Sequence variation in a minibinder against Cas2

The starting design was a 93-residue helical minibinder that lay with its fourth helix across bacterial Cas2, a CRISPR-associated endoribonuclease. All structures and binding outcomes described here were predicted from computer models of the two proteins together, and none was measured.

Target sequence: MRKHFVVVSYDICNDRRRRKVMKIMEGFGERVQYSVFECRLTLAQVGRLQKRLRRWVNPQEDSVRFYFLTRRETGRILVLGVGEVTPERRYYVL

Starting design: GYSGLSDEEIKEKAAIFEKALTSVAEENIGKDSLEVSPEQMAVAKYFALIAAANPKAYELAEEIVGRLAKKYNNSNLKLLFAYLLAEAEDKNQ

In silico complex, binder last:
């Protein structure tokens, strides 16, 4: 199944709900900033993520944004300061 | 079952899916979220059930959704289909 590069950014107004969202996101991707994750997911995995998050996102005051980037767009992300764009997994045979 | 569908049956159902999803995309130009009619939703849910059980249908669904999302600059189509796939997987329990 094809994996998509998805940047997930959230703004959750309540501290308890924000911690729950962060814990869920840690199971799906790499935290690159306080409320920003880089994920490499199939569409089915994106759907499971959406279902897990719905419990903790208040539609009246919270937001979660999903940015689907192509391989070309991912290669154009510039990082000023610390960190790198989350690399694809690879096998290294020694 | 859905895993046993012929290539022609899958292509026929994919064409119906594409037509419905194209209508969703056109009707939602400039909107922040997708408004999807019950008829459009039923077609999309049906193909998601097939795609969850059939790898050839899954690949075709990904191609269709990806192309339409790009054409209409609307990644909400990807989120919609991803959600329907997750729902389809739950029905396998």

Along helix 4, the binder's Lys78 and Leu79 met the target's strand residue Phe68, while Ala82, Tyr83, Leu85 and Ala86 rested on a target helix, from Leu43 to Arg54. The binder's Glu89 and Asp90 formed salt bridges with that helix's Arg48 and Lys51. From helix 3, Tyr58 and Glu62 reached the target's Met1 and His4. Each round mutated the best binder so far, called the parent sequence.

Round 1. K78Y and Y83D replaced a lysine lying against the target's Phe68 and a tyrosine that covered its Gln50, Lys51 and Arg54, hydrogen bonding to the last. The pair was predicted to be strongly deleterious and was dropped. No reliable binding arrangement emerged. Losing the broad ring at 83 may have mattered, but the two effects could not be separated.

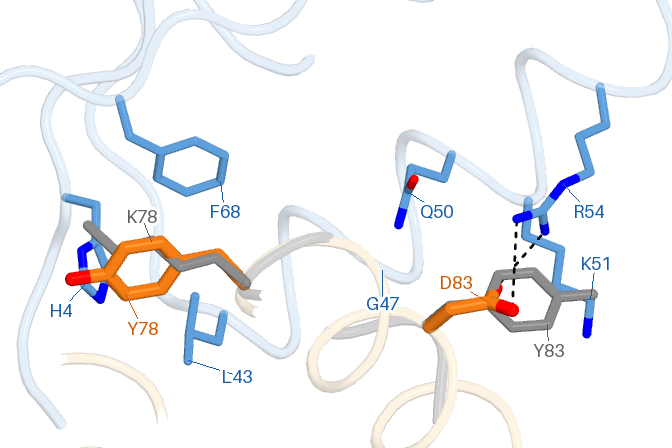
K78Y and Y83D, with old side chains in gray, new ones in orange and target residues, including Gln50, Arg54 and Phe68, in blue. Here and below, any dashes link polar atoms that lie close in one sampled model; a bond that most other predictions lack is treated as absent in the text.

Round 2. S75G removed a helix 4 side chain that only grazed the target's Phe68. The change was predicted to be neutral, and the parent sequence stayed. Glycine made no lasting contact, suggesting that the serine contributed little in this setting.

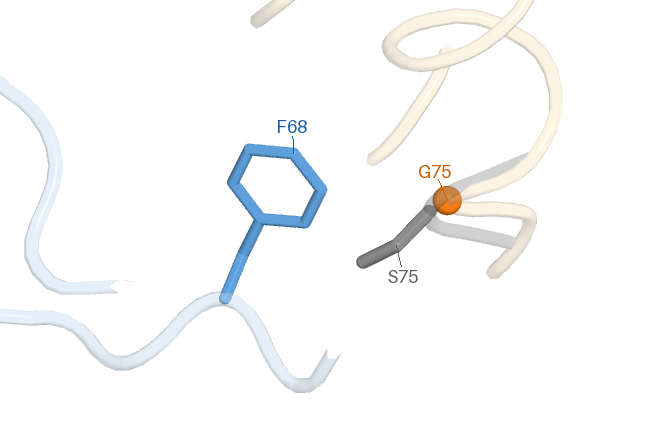
S75G beside the target's Phe68.

Round 3. E89Y put an aromatic ring in place of the glutamate paired with the target's Arg48. Predicted to be highly deleterious, it was set aside. The binder could not be placed with confidence, possibly because a bulky, uncharged tyrosine could not replace the salt bridge.

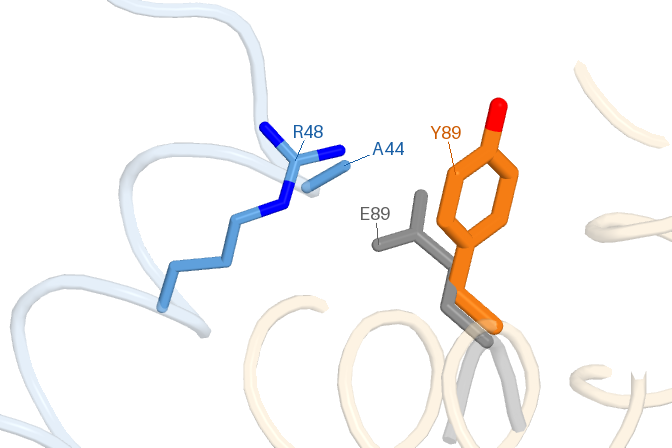
E89Y overlaid on the parent's pose, near the target's Ala44 and Arg48.

Round 4. E62D shortened the helix 3 acid that hydrogen bonded to the target's His4 and touched its Leu43. This mutation was predicted to be beneficial and entered the parent sequence. Aspartate kept both contacts and added a salt bridge and a backbone hydrogen bond with the target's Arg2. One methylene fewer apparently positioned the same charge better.

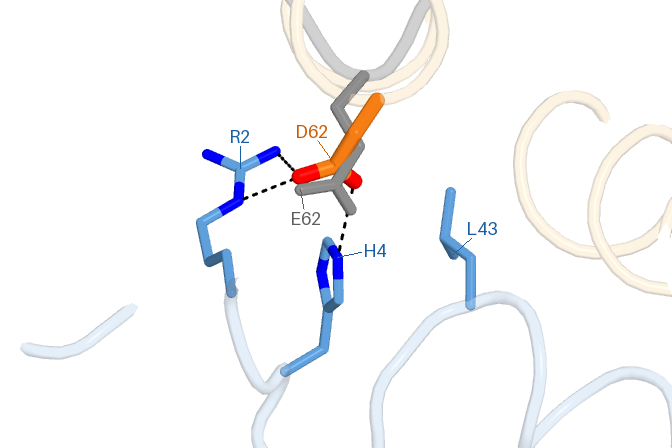
E62D among the target's Arg2, His4 and Leu43.

Round 5. A82G deleted the methyl group that sat against the target's Leu43 and Val46. The predicted effect was strongly deleterious, so alanine stayed. The model gave no dependable complex. Glycine offers less nonpolar surface and favors helices less than alanine, costs that this parent may have been unable to absorb.

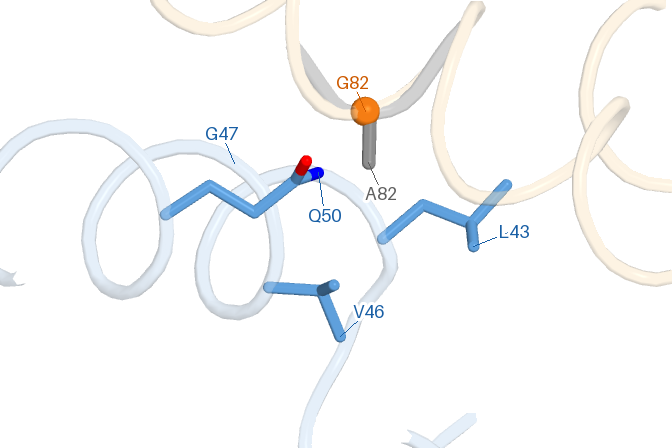
A82G overlaid on the parent's pose, facing the target's Leu43, Val46, Gly47 and Gln50.

Round 6. E35D shortened a binder loop residue with no regular target contact, while A82G again removed the methyl facing the target's Leu43 and Val46. Together they were predicted to be severely deleterious and were not kept. The binder's placement was again uncertain, so the loop mutation did not appear to compensate for glycine here.

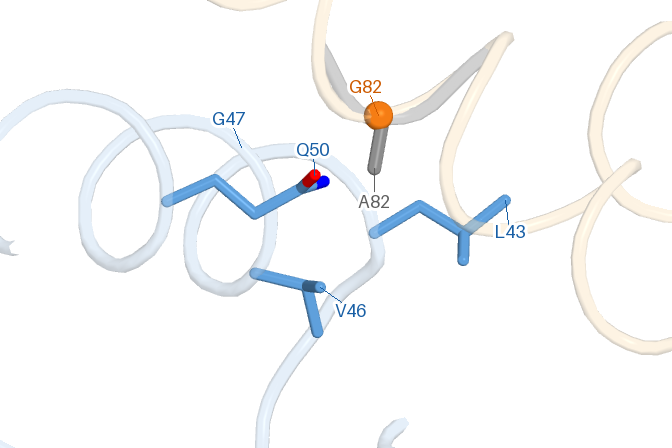
A82G from the double mutant, superimposed on the parent's pose by the target's Leu43 and Val46.

Round 7. Y83D removed the ring spanning the target's Gln50, Lys51 and Arg54, and L85M exchanged the leucine on its Leu43 and Ala44. This combination was predicted to be highly deleterious, leaving the parent sequence unchanged. No convincing complex formed. Both variants containing Asp83 had now fared badly, hinting that charge could not substitute for the ring even beside basic residues, although Y83D was never tested alone.

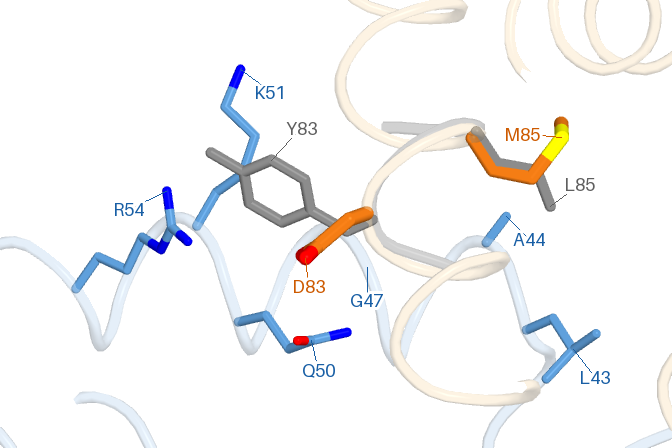
Y83D and L85M overlaid on the parent's pose, with the target's Leu43, Ala44, Gln50, Lys51 and Arg54.

Round 8. F81M replaced a helix 4 phenylalanine that just brushed the target's Leu43. It was predicted to be deleterious and was discarded. Methionine made fuller contact with Leu43, but the binder's Leu79 lost its backbone hydrogen bond to target Gln50, and its Tyr83 lost both packing against Gln50 and the hydrogen bond to target Arg54. The phenylalanine may have helped hold helix 4 in position.

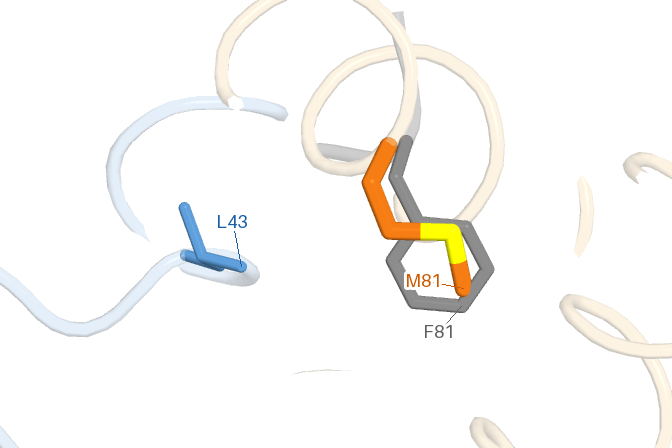
F81M next to the target's Leu43.

Round 9. E87D shortened a helix 4 glutamate that formed a salt bridge with the target's Lys51. Predicted to be beneficial, it was carried forward. The bridge persisted, and the target's Arg48 gained a backbone hydrogen bond with binder Ala86 and a salt bridge with binder Asp90. The shorter acid perhaps let this end of the helix settle more snugly.

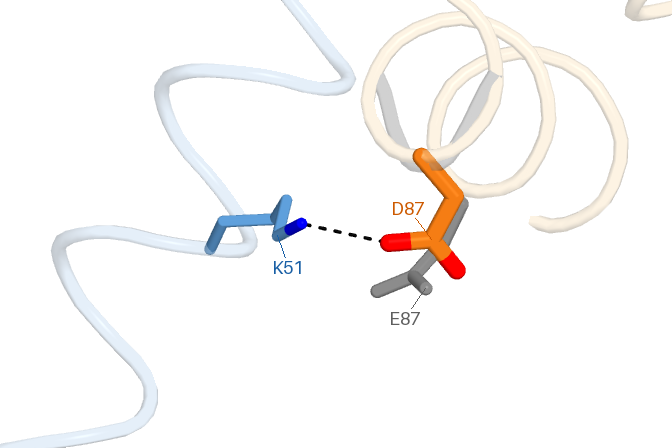
E87D beside the target's Lys51.

Round 10. E35D, in the loop without steady target contact, and A82G, opposite the target's Leu43 and Val46, were applied to the updated parent sequence. This time the pair was predicted to be beneficial, and both were kept. Asp35 still made no lasting contact, and Gly82 only skimmed the target's Leu43, Ala44 and Gly47. However, binder Val65 now reached Leu43, and binder Lys78 reached target His4 and Leu43, suggesting a closer approach. Neither mutation could be credited alone, but the only difference from round 6 was Asp87, so their joint effect depended on that background.

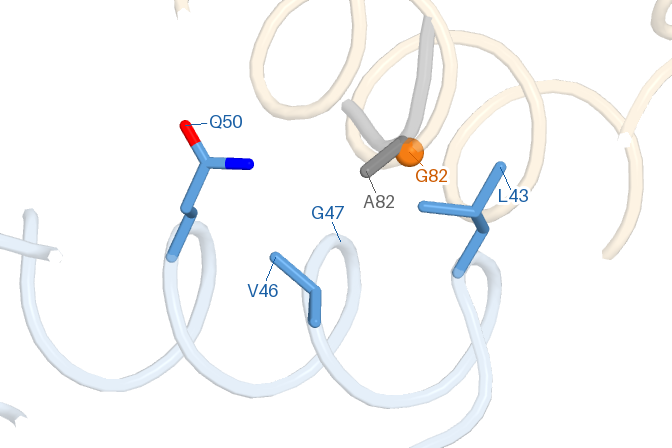
A82G opposite the target's Leu43, Val46, Gly47 and Gln50.

Round 11. D62E lengthened the acid engaging the target's Arg2, His4 and Leu43, and K78Y replaced the lysine lying on its His4, Leu43 and Phe68. The variant was predicted to be strongly deleterious and was dropped. Tyr78 kept the lysine's partners, but Glu62 lacked the Arg2 salt bridge. Binder Val65 also left Leu43, and binder Ala86 lost its backbone hydrogen bond to target Arg48. The missing bridge plausibly contributed, in line with round 4.

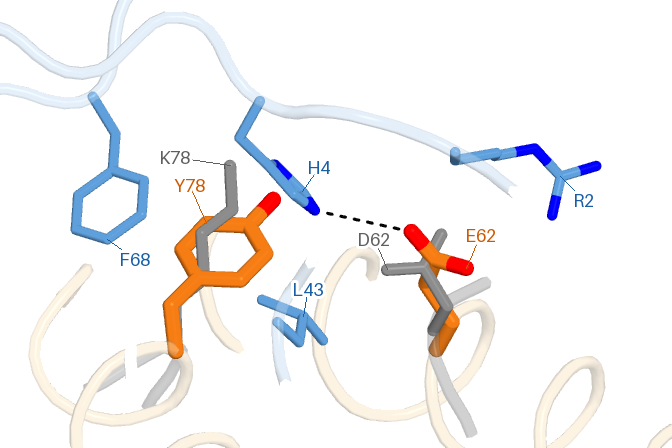
D62E and K78Y with the target's Arg2, His4, Leu43 and Phe68.

Round 12. G82T introduced a branched side chain where glycine lightly touched the target's Leu43, Ala44 and Gly47. Glycine was retained, as threonine was predicted to be severely deleterious. The binder had no well-defined placement, probably because there was too little room between the two helices for a residue larger than alanine.

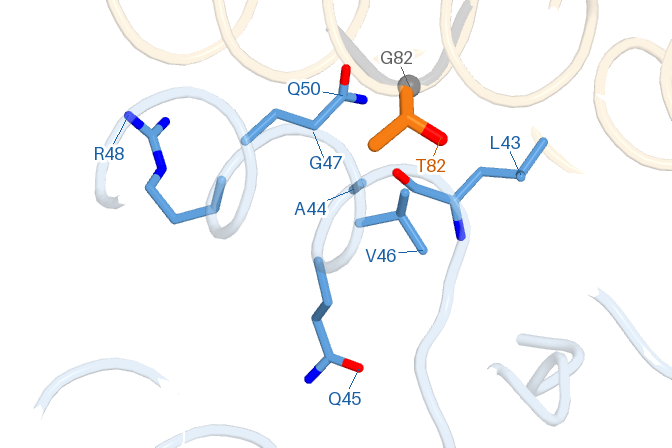
G82T overlaid on the parent's pose, against the target's Leu43 through Arg48 and Gln50.

Round 13. D62A removed the carboxylate that paired with the target's Arg2 and hydrogen bonded to its His4. The mutation was predicted to be highly deleterious and was not adopted. No trustworthy complex resulted. Alanine's side chain can make neither polar interaction, which supported an anchoring role for the acid.

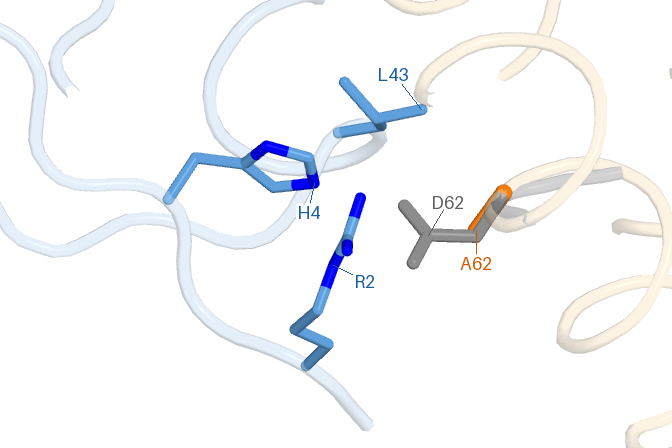
D62A superimposed on the parent's pose, near the target's Arg2, His4 and Leu43.

Round 14. L79F enlarged the leucine nestled against the target's Gln50, Phe66 and Phe68. With the swap predicted to be deleterious, leucine stayed. Phenylalanine kept the same partners and the backbone hydrogen bond to Gln50, and binder Lys78 even gained a hydrogen bond to target His4. The contacts did not explain the decline.

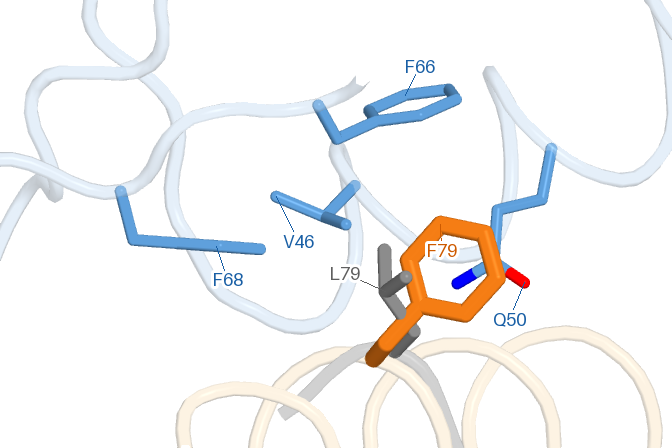
L79F among the target's Val46, Gln50, Phe66 and Phe68.

Round 15. D35E restored glutamate at the loop position without lasting target contact, and S75A removed the hydroxyl from a serine that now rested on the target's Phe68. The two were predicted to be strongly deleterious together and were discarded. Ala75 still met Phe68 and Glu35 remained unengaged, while binder Lys78 lost its packing against target His4. Such small differences hardly accounted for so large an effect, and neither mutation could be singled out.

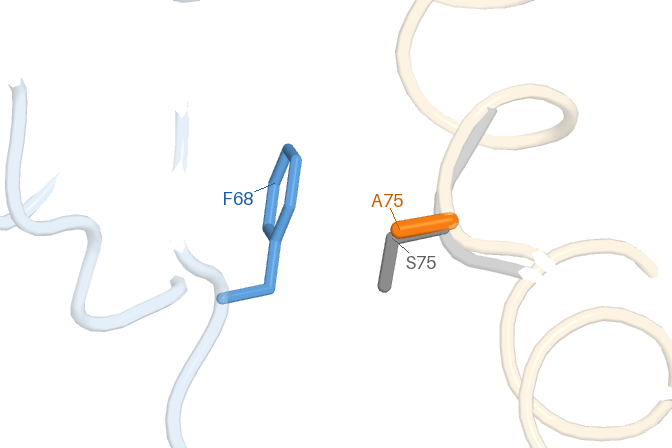
S75A beside the target's Phe68.

Round 16. K78Y alone replaced the lysine spanning the target's His4, Leu43 and Phe68. It was predicted to be deleterious, and the parent sequence stood. Tyrosine touched the same residues, leaving the cause unclear, though lysine's flexibility or charge may have suited the site. The greater loss in round 11 implied a further cost from D62E.

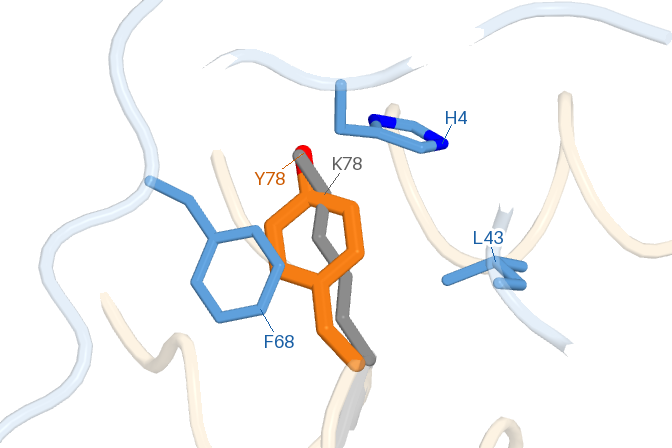
K78Y with the target's His4, Leu43 and Phe68.

Round 17. L85Q placed a polar amide where leucine met the target's Leu43 and Ala44, and D87Y replaced the acid paired with its Lys51. Predicted to be severely deleterious, the pair was rejected. The model found no reliable arrangement, which could reflect lost hydrophobic packing, lost charge pairing or both.

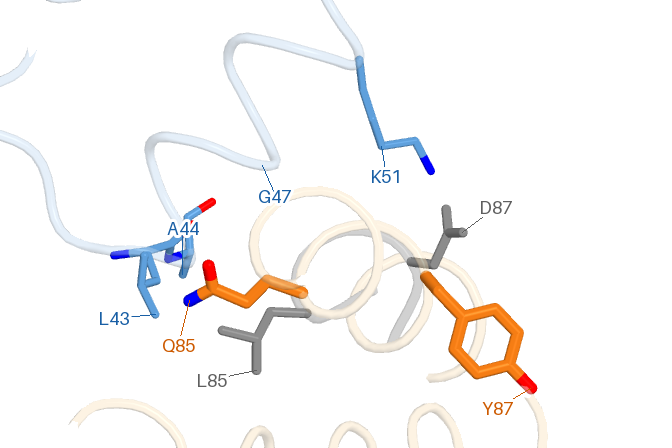
L85Q and D87Y overlaid on the parent's pose, with the target's Leu43, Ala44, Gly47 and Lys51.

The best design overall was that of round 10, carrying E35D, E62D, A82G and E87D. It was predicted to bind far better than the starting design, with a confidently modeled interface.

Final design: GYSGLSDEEIKEKAAIFEKALTSVAEENIGKDSLDVSPEQMAVAKYFALIAAANPKAYELADEIVGRLAKKYNNSNLKLLFGYLLADAEDKNQ

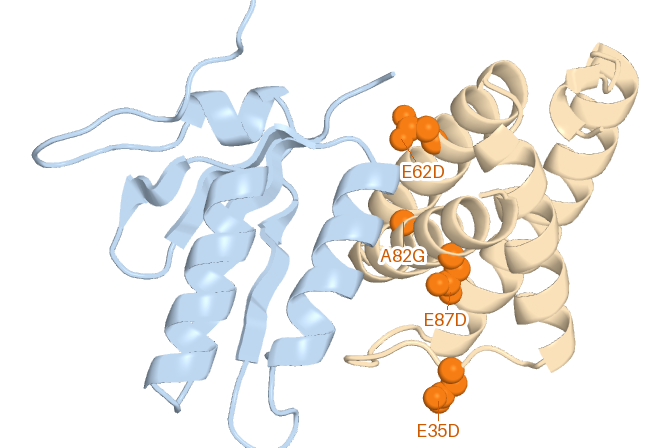
The final complex, with Cas2 in pale blue, the binder in pale orange and side chains that differ from the start as orange spheres.

Against this face of Cas2, the predictions favored close helical packing flanked by acids. On the binder, that meant Leu79 against the target's Phe66 and Phe68, Val65 and Leu85 against its Leu43, a flexible Lys78 across its His4, Leu43 and Phe68, and Tyr83 along its Gln50, Lys51 and Arg54. Binder Tyr58 and Ser75 added contacts, and Phe81 seemed to give indirect support. Aspartate was preferred to glutamate at binder positions 62 and 87, facing the target's Arg2 and Lys51 respectively, while acids at 89 and 90 engaged its Arg48. Binder position 82 was best kept very small, with glycine favored only alongside both Asp35 and Asp87. The predictions disfavored aromatic rings at 78 and 79, a branched side chain at 82, and variants that gave up the ring at 83 or an interface acid.